The target is a von Hippel-Lindau disease tumour suppressor beta domain-containing protein from Nyssorhynchus, possibly a single domain of it.

Target sequence: MANSRAPLKSEQSEIRSFVKYINTTQRPVEVLWVDYSGRASHFKLLQPREFCLVNTYVTHPWRFRDRETGEQMHVRNQTVYMPEPWFTSFDSNGKLTRKEIRIHFPLRTLRENCLWRITELVPGEDGLRVLEIPRILVDELLDRRKNKLAARRS

Its site combined a strand edge (L53 to N55), an aromatic patch (W33, F43, W62) and a largely nonpolar surface around F18, W86, F87 and L96. The starting design, a 65-residue minibinder, addressed these with an extended N-terminal loop followed by helices.

Starting sequence: RPPRYEPPENYVPSSGGENADLERWLADDRGRFDALRSPRELAAFRAESPADADALERMRRLEAQ

In silico complex, binder last:
Amino acid sequence: MANSRAPLKSEQSEIRSFVKYINTTQRPVEVLWVDYSGRASHFKLLQPREFCLVNTYVTHPWRFRDRETGEQMHVRNQTVYMPEPWFTSFDSNGKLTRKEIRIHFPLRTLRENCLWRITELVPGEDGLRVLEIPRILVDELLDRRKNKLAARRS
Amino acid sequence: RPPRYEPPENYVPSSGGENADLERWLADDRGRFDALRSPRELAAFRAESPADADALERMRRLEAQ
Repeated sequence: MANSRAPLKSEQSEIRSFVKYINTTQRPVEVLWVDYSGRASHFKLLQPREFCLVNTYVTHPWRFRDRETGEQMHVRNQTVYMPEPWFTSFDSNGKLTRKEIRIHFPLRTLRENCLWRITELVPGEDGLRVLEIPRILVDELLDRRKNKLAARRS
Repeated sequence: RPPRYEPPENYVPSSGGENADLERWLADDRGRFDALRSPRELAAFRAESPADADALERMRRLEAQ
């Protein structure tokens, strides 16, 4: 595949963007800034319905995850939010405003809901390995468990 | 020389509310905004930021209303 994209990272801080990140979920959501090295670094923890006001730049990517499960949250059905230029944020009265960015869960399929529930109900990796289900699903459950434990420790 | 690598900041509004500081910032940067509207700088801006050029055109349509 010849269509490659530049690495996801923050670039020059040139055009400002004024945003308000709103956690519309019932979960603790970690707001992550993708820094100049491409690392997703902790910026703020938002409890359910909390928000934070952020002054950022157009070329600075943002990601969001459930603090406890590690699941990637979405903004406008995408996992990455790319801030919009400040001059796109005038209201109908001509006043400059902050762009409201609502953080939400991705649409979960029935399969994904079931897999998530299984990780809640089955103790430990050994319990997952003895389930009589296809190996690709066992591997996926083990990965979800690992990410959940990693998110709880950070 | 313009700042190149400023990190984002968690903003705490002043007593005038969250939009009052935006209005102050806009007043301070109006000259830079006007410079973006010059033909030469618009061409450079469009070349670097095609998606933002679309947004600037939308802003201009709002100004014309």

The structures and binding effects described here, however plausible, were all computed, not measured. Each mutant was made from and compared with the incumbent, the best design up to that point. Mutations always refer to the binder.

## Mutant 1: E9P/L26M

Loop residue E9 shared a backbone hydrogen bond with target N55, and L26 in helix 1 rested on target W86. The result was a predicted loss, with no reliable pose. Proline lacks an amide hydrogen and may have disrupted the backbone pairing, though L26M could also have contributed.

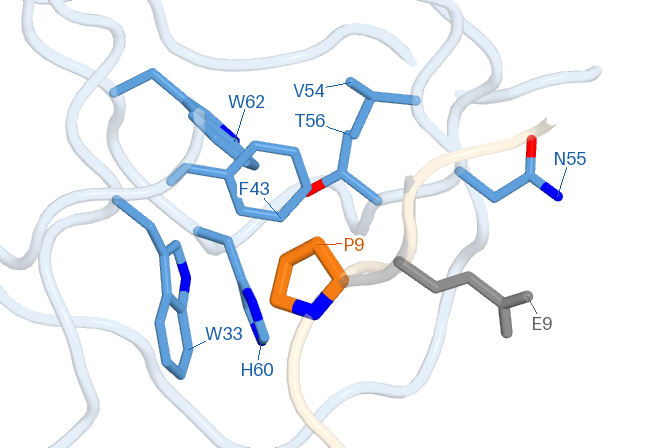
E9P near target F43, N55 and T56, with the old side chain gray, the new one orange and target residues blue. In every panel, a dashed line is a polar contact in that particular model; the discussion ignores those that don't recur across predictions.

## Mutant 2: E23L/F33V

In helix 1, E23 grazed target K95 and F33 lay against target W86. This pair brought a predicted loss and could not be placed with confidence. Shrinking the aromatic side chain may have weakened the packing at W86 or within the binder.

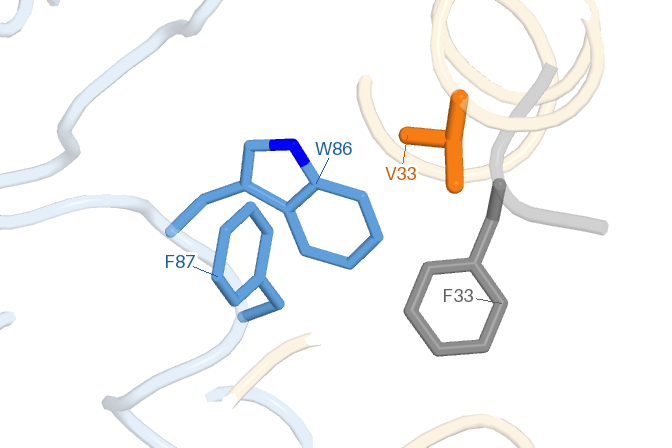
F33V beside target W86 and F87.

## Mutant 3: L22R/D52E

L22 in helix 1 contacted target F18, L96, T97 and R98, while D52 in helix 3 touched target P85. Predicted binding was essentially unchanged, although the pose differed. R22 kept those neighbours and hydrogen-bonded to the L96 backbone, a benefit perhaps offset by the like charge of R98. E52 lay on target F87.

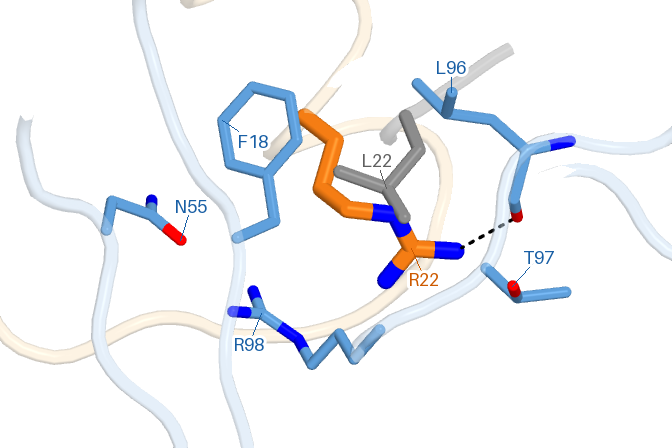
L22R among target F18, L96, T97 and R98.

## Mutant 4: R4Q/P8I

R4 made a backbone hydrogen bond with target S13, and P8 nestled among target W33, F43, T56 and W62. A predicted loss followed, again without a dependable pose. Proline's compact ring probably suited the aromatic patch better than branched isoleucine, but R4Q was not separated from it.

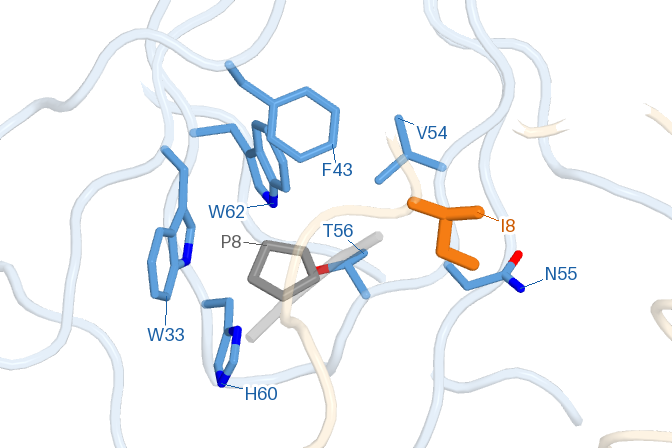
P8I, laid onto the earlier pose, near target W33, F43, T56 and W62.

## Mutant 5: E9Q/D52E

E9 paired with the target N55 backbone, and D52 touched target P85. Together the mutations gave a large predicted gain and became the incumbent. Q9 retained the pairing, while E52 reached target W86 and F87. Binder A51 and A55 gained contacts on that same loop as F33 and F45 lost theirs with the target. A reseating of the helices may explain the gain, which neither mutation could claim alone.

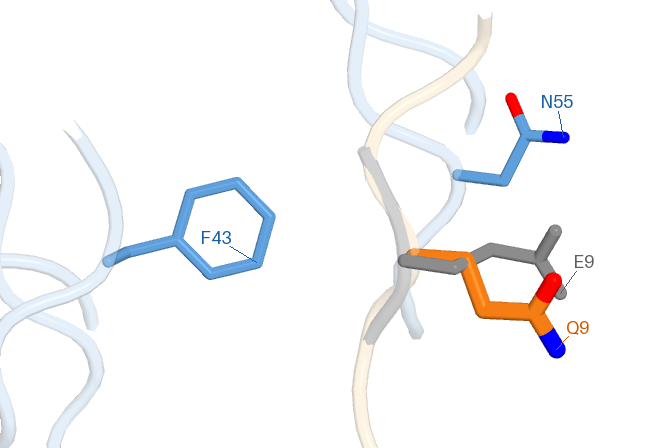
E9Q beside target F43 and N55.

## Mutant 6: E6D/M59Q

Loop residue E6 hydrogen-bonded to target S13, Y36 and Y57, and M59 in helix 3 leaned on target W86. The mutant showed a predicted loss. Shorter D6 missed the Y57 hydrogen bond, and Q59 only brushed target W86 and F90. A polar amide plausibly suited those rings less well than methionine, though both mutations cost contacts.

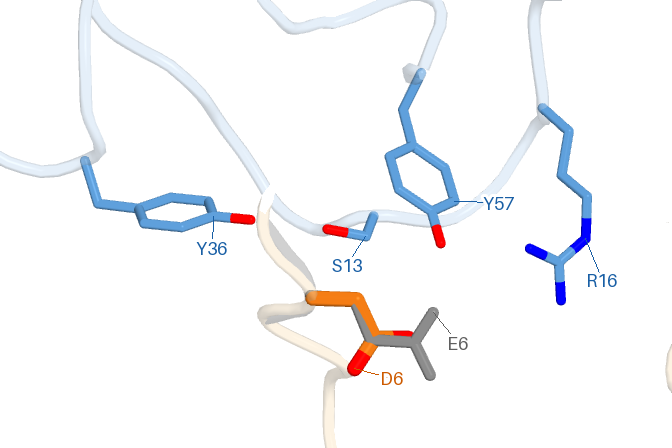
E6D with target S13, R16, Y36 and Y57.

## Mutant 7: L22A/E52D

L22 sat against target F18, L96, T97 and R98, and E52 against target W86 and F87. Shortening both produced a predicted gain, and both were carried forward. A22 still touched F18 and L96, and the restored D52 hydrogen-bonded to W86. Binder D21 gained a hydrogen bond to target N55, and binder W25 gained packing on target R16 and W86. Alanine may have let helix 1 settle more favorably.

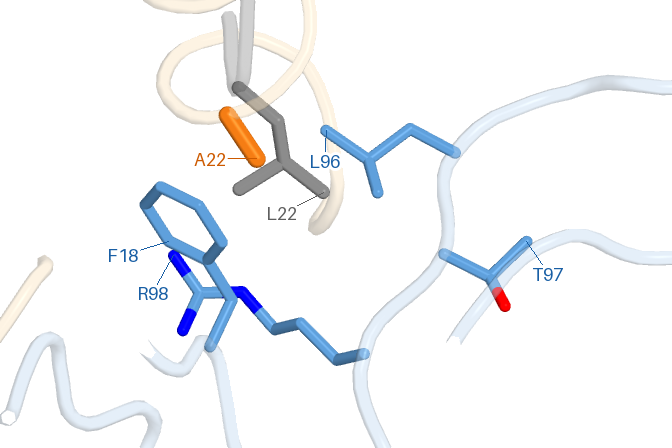
L22A facing target F18, L96, T97 and R98.

## Mutant 8: N10L/A22I

N10 in the loop lay on target F43, and A22 on target F18 and L96. The predicted loss was large. L10 added a contact with target C52 and I22 kept alanine's partners, but binder W25 left target W86 and binder L26 left target F90. Since leucine and arginine had been accommodated at 22, isoleucine's branching near the backbone was a likelier problem than size alone. N10L remained a suspect too.

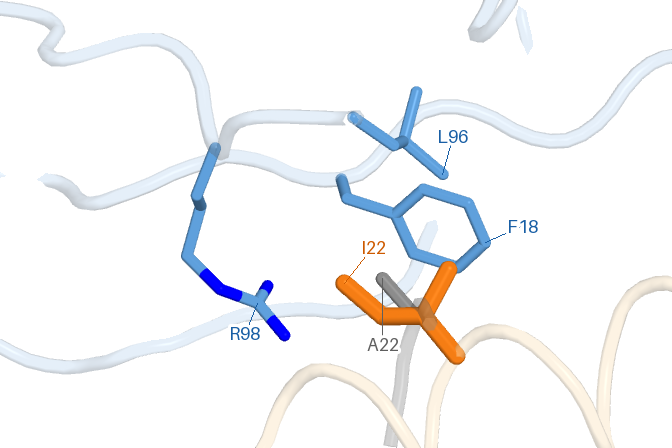
A22I near target F18, L96 and R98.

## Mutant 9: E23N/D29L

In helix 1, E23 now formed a salt bridge with target K95, while D29 had no persistent target contact. A predicted gain made this the next incumbent. N23 packed against target K95 and L96 and hydrogen-bonded to the L96 backbone, whereas L29 only skimmed target W86. The close backbone bond may have been worth more than an exposed salt bridge, or removing acidic charge may have helped.

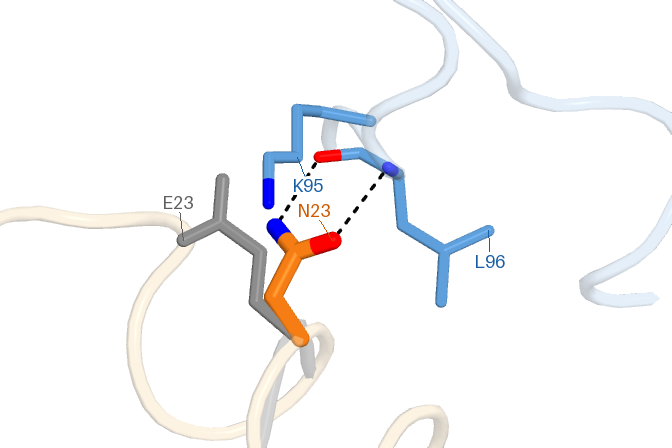
E23N beside target K95 and L96.

## Mutant 10: R4A/D52M

R4 bonded to the target S13 backbone, and D52 hydrogen-bonded to target W86. Replacing them caused a large predicted loss. A4 barely reached target Q12, and M52 packed on W86 without the hydrogen bond. Losing two polar anchors at once was the likely cause.

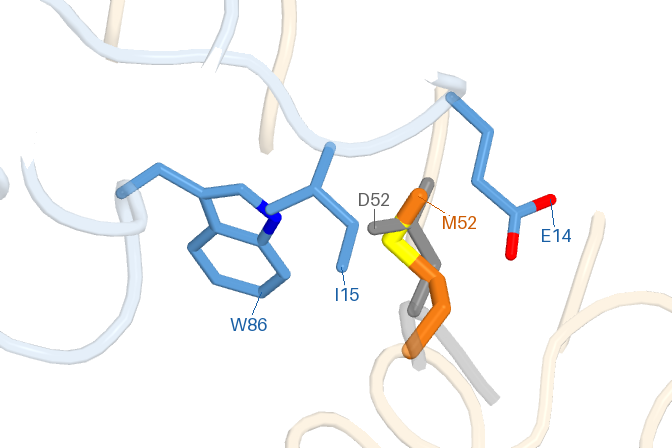
D52M near target E14, I15 and W86.

## Mutant 11: E6D/P13K

E6 bonded to target S13, Y36 and Y57 and now also formed a salt bridge with target R16. Loop residue P13 rested on target L53. There was no clear predicted change. D6 kept the S13 and Y36 bonds but lost the Y57 bond and the salt bridge, and K13 scarcely touched L53. Those lost contacts seemed dispensable, which cast more suspicion on M59Q in mutant 6.

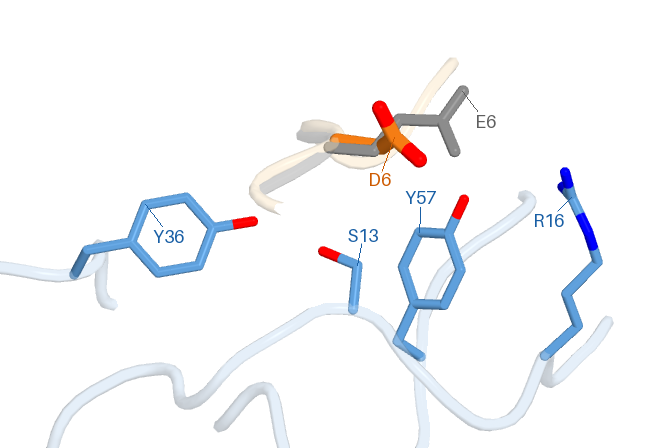
E6D among target S13, R16, Y36 and Y57.

## Mutant 12: Y5R/E18D

In the loop, Y5 contacted target Q12 and Y36. E18 formed a salt bridge with target K20, touched target L53 and made a backbone-mediated bond with target R98. Predicted binding held level. R5 still lay on Y36 and D18 preserved all three interactions, so either acid appeared to serve.

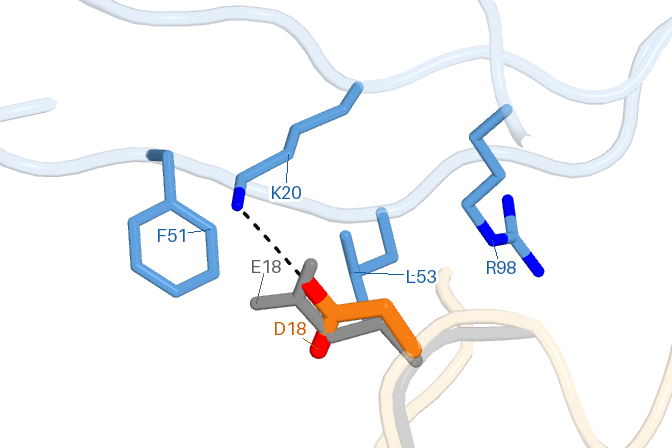
E18D with target K20, L53 and R98.

## Mutant 13: R4H/P8W

R4 paired with the target S13 backbone, and P8 occupied the patch of target W33, F43, T56 and W62. This combination gave a predicted loss. H4 moved to target Y36, W8 left the patch for target N55 and Y57, and binder E6 lost its bonds to Y36 and Y57. Tryptophan was probably too bulky for proline's place and rearranged the loop.

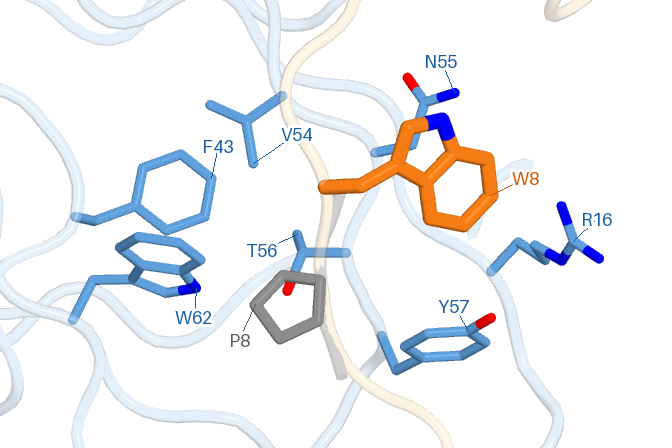
P8W near target F43, N55, T56, Y57 and W62.

## Mutant 14: Q9E/L56I

Q9 paired with the target N55 backbone, while L56 in helix 3 grazed target W86. Neither a predicted gain nor a loss emerged. Both replacements behaved like their predecessors, suggesting that the backbone bond at 9 mattered more than charge and that glutamine alone did not explain mutant 5.

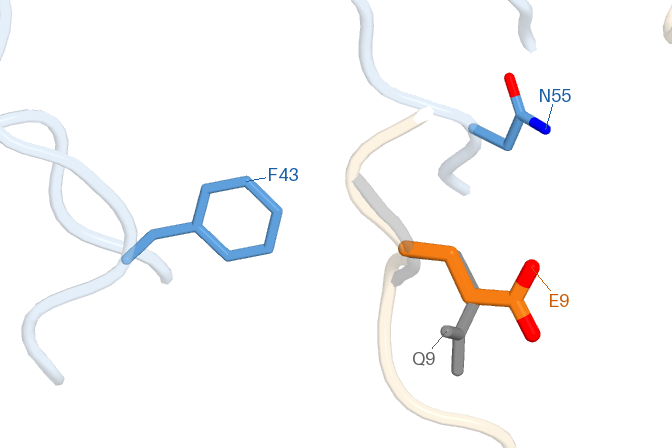
Q9E next to target F43 and N55.

## Mutant 15: Q9D/N23D

Q9 held the backbone of target N55, and N23 that of target L96. Two aspartates led to a predicted loss. D9 had no lasting target contact, and D23 traded its packing and backbone bond for a salt bridge with target K95. This echoed mutant 9, where the salt bridge also accompanied the weaker prediction, although the lost N55 pairing could equally have been responsible.

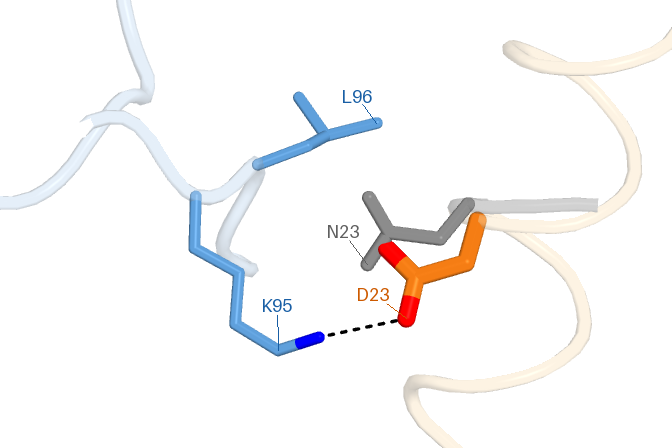
N23D beside target K95 and L96.

## Mutant 16: R4Q/E6K

R4 bonded to target S13, and E6 engaged target S13, R16, Y36 and Y57. The outcome was a predicted loss. The pose shifted, neither new residue kept a stable contact, and binder P7 and P8 left target W33. A positive charge near R16, where both acids had been tolerated, may have dislodged the loop.

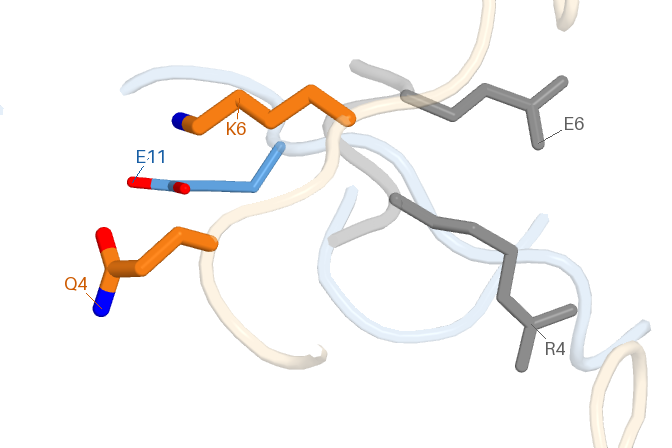
E6K/R4Q with target E11, the old binder laid onto the new pose.

## Mutant 17: Y5W/D21W

Y5 touched target Q12 and Y36. D21 in helix 1 hydrogen-bonded to target N55 and formed a salt bridge with target R98. The prediction stayed about even. W5 kept its neighbours and added a backbone-mediated bond with Y36, while W21 packed on target R16 and F18. New packing may have balanced the lost polar contacts.

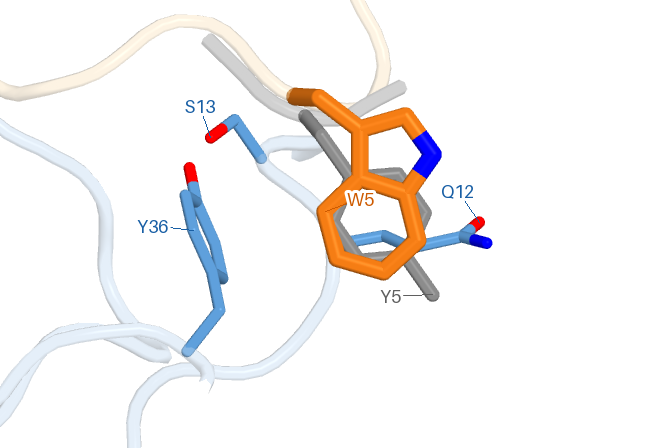
Y5W with target Q12, S13 and Y36.

## What this target favors

The best design was mutant 9, carrying E9Q/L22A/E23N/D29L, with a confidently modelled interface and a large predicted gain over the start.

Final sequence: RPPRYEPPQNYVPSSGGENADANRWLADLRGRFDALRSPRELAAFRAESPADADALERMRRLEAQ

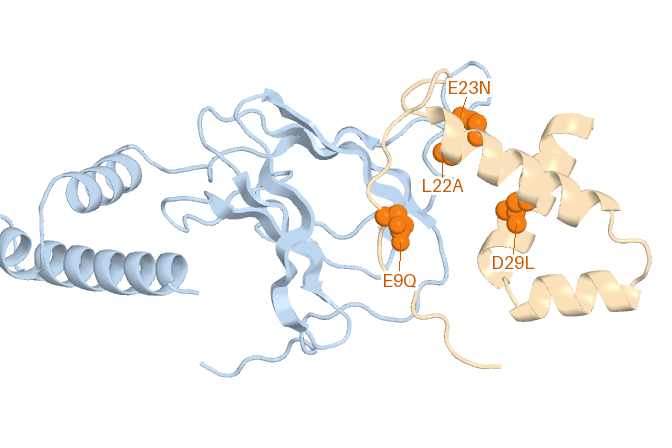
The final complex, with the target pale blue, the binder pale orange and side chains differing from the start as orange spheres.

Because mutations came in pairs, preferences at single positions remained inferences. The predictions favored an extended loop whose backbone paired with target S13, N55 and L53 through binder R4, Q9 and Y11. They favored an acid at 6, proline at 8 in the aromatic patch, glutamine or glutamate at 9, and an acid at 18 near target K20. Every mutant that replaced R4 showed a predicted loss, whereas positions 5, 13, 21 and 56 tolerated the substitutions tried.

In the helices, the predictions favored alanine at 22 against target F18 and L96, and asparagine at 23 bonding to the L96 backbone. Nonpolar W25, L26 and M59 covered target W86, with D52 supplying a hydrogen bond to it. The predicted losses argued against lysine at 6, bulky residues at 8, proline or aspartate at 9, isoleucine at 22, aspartate at 23, methionine at 52 and glutamine at 59.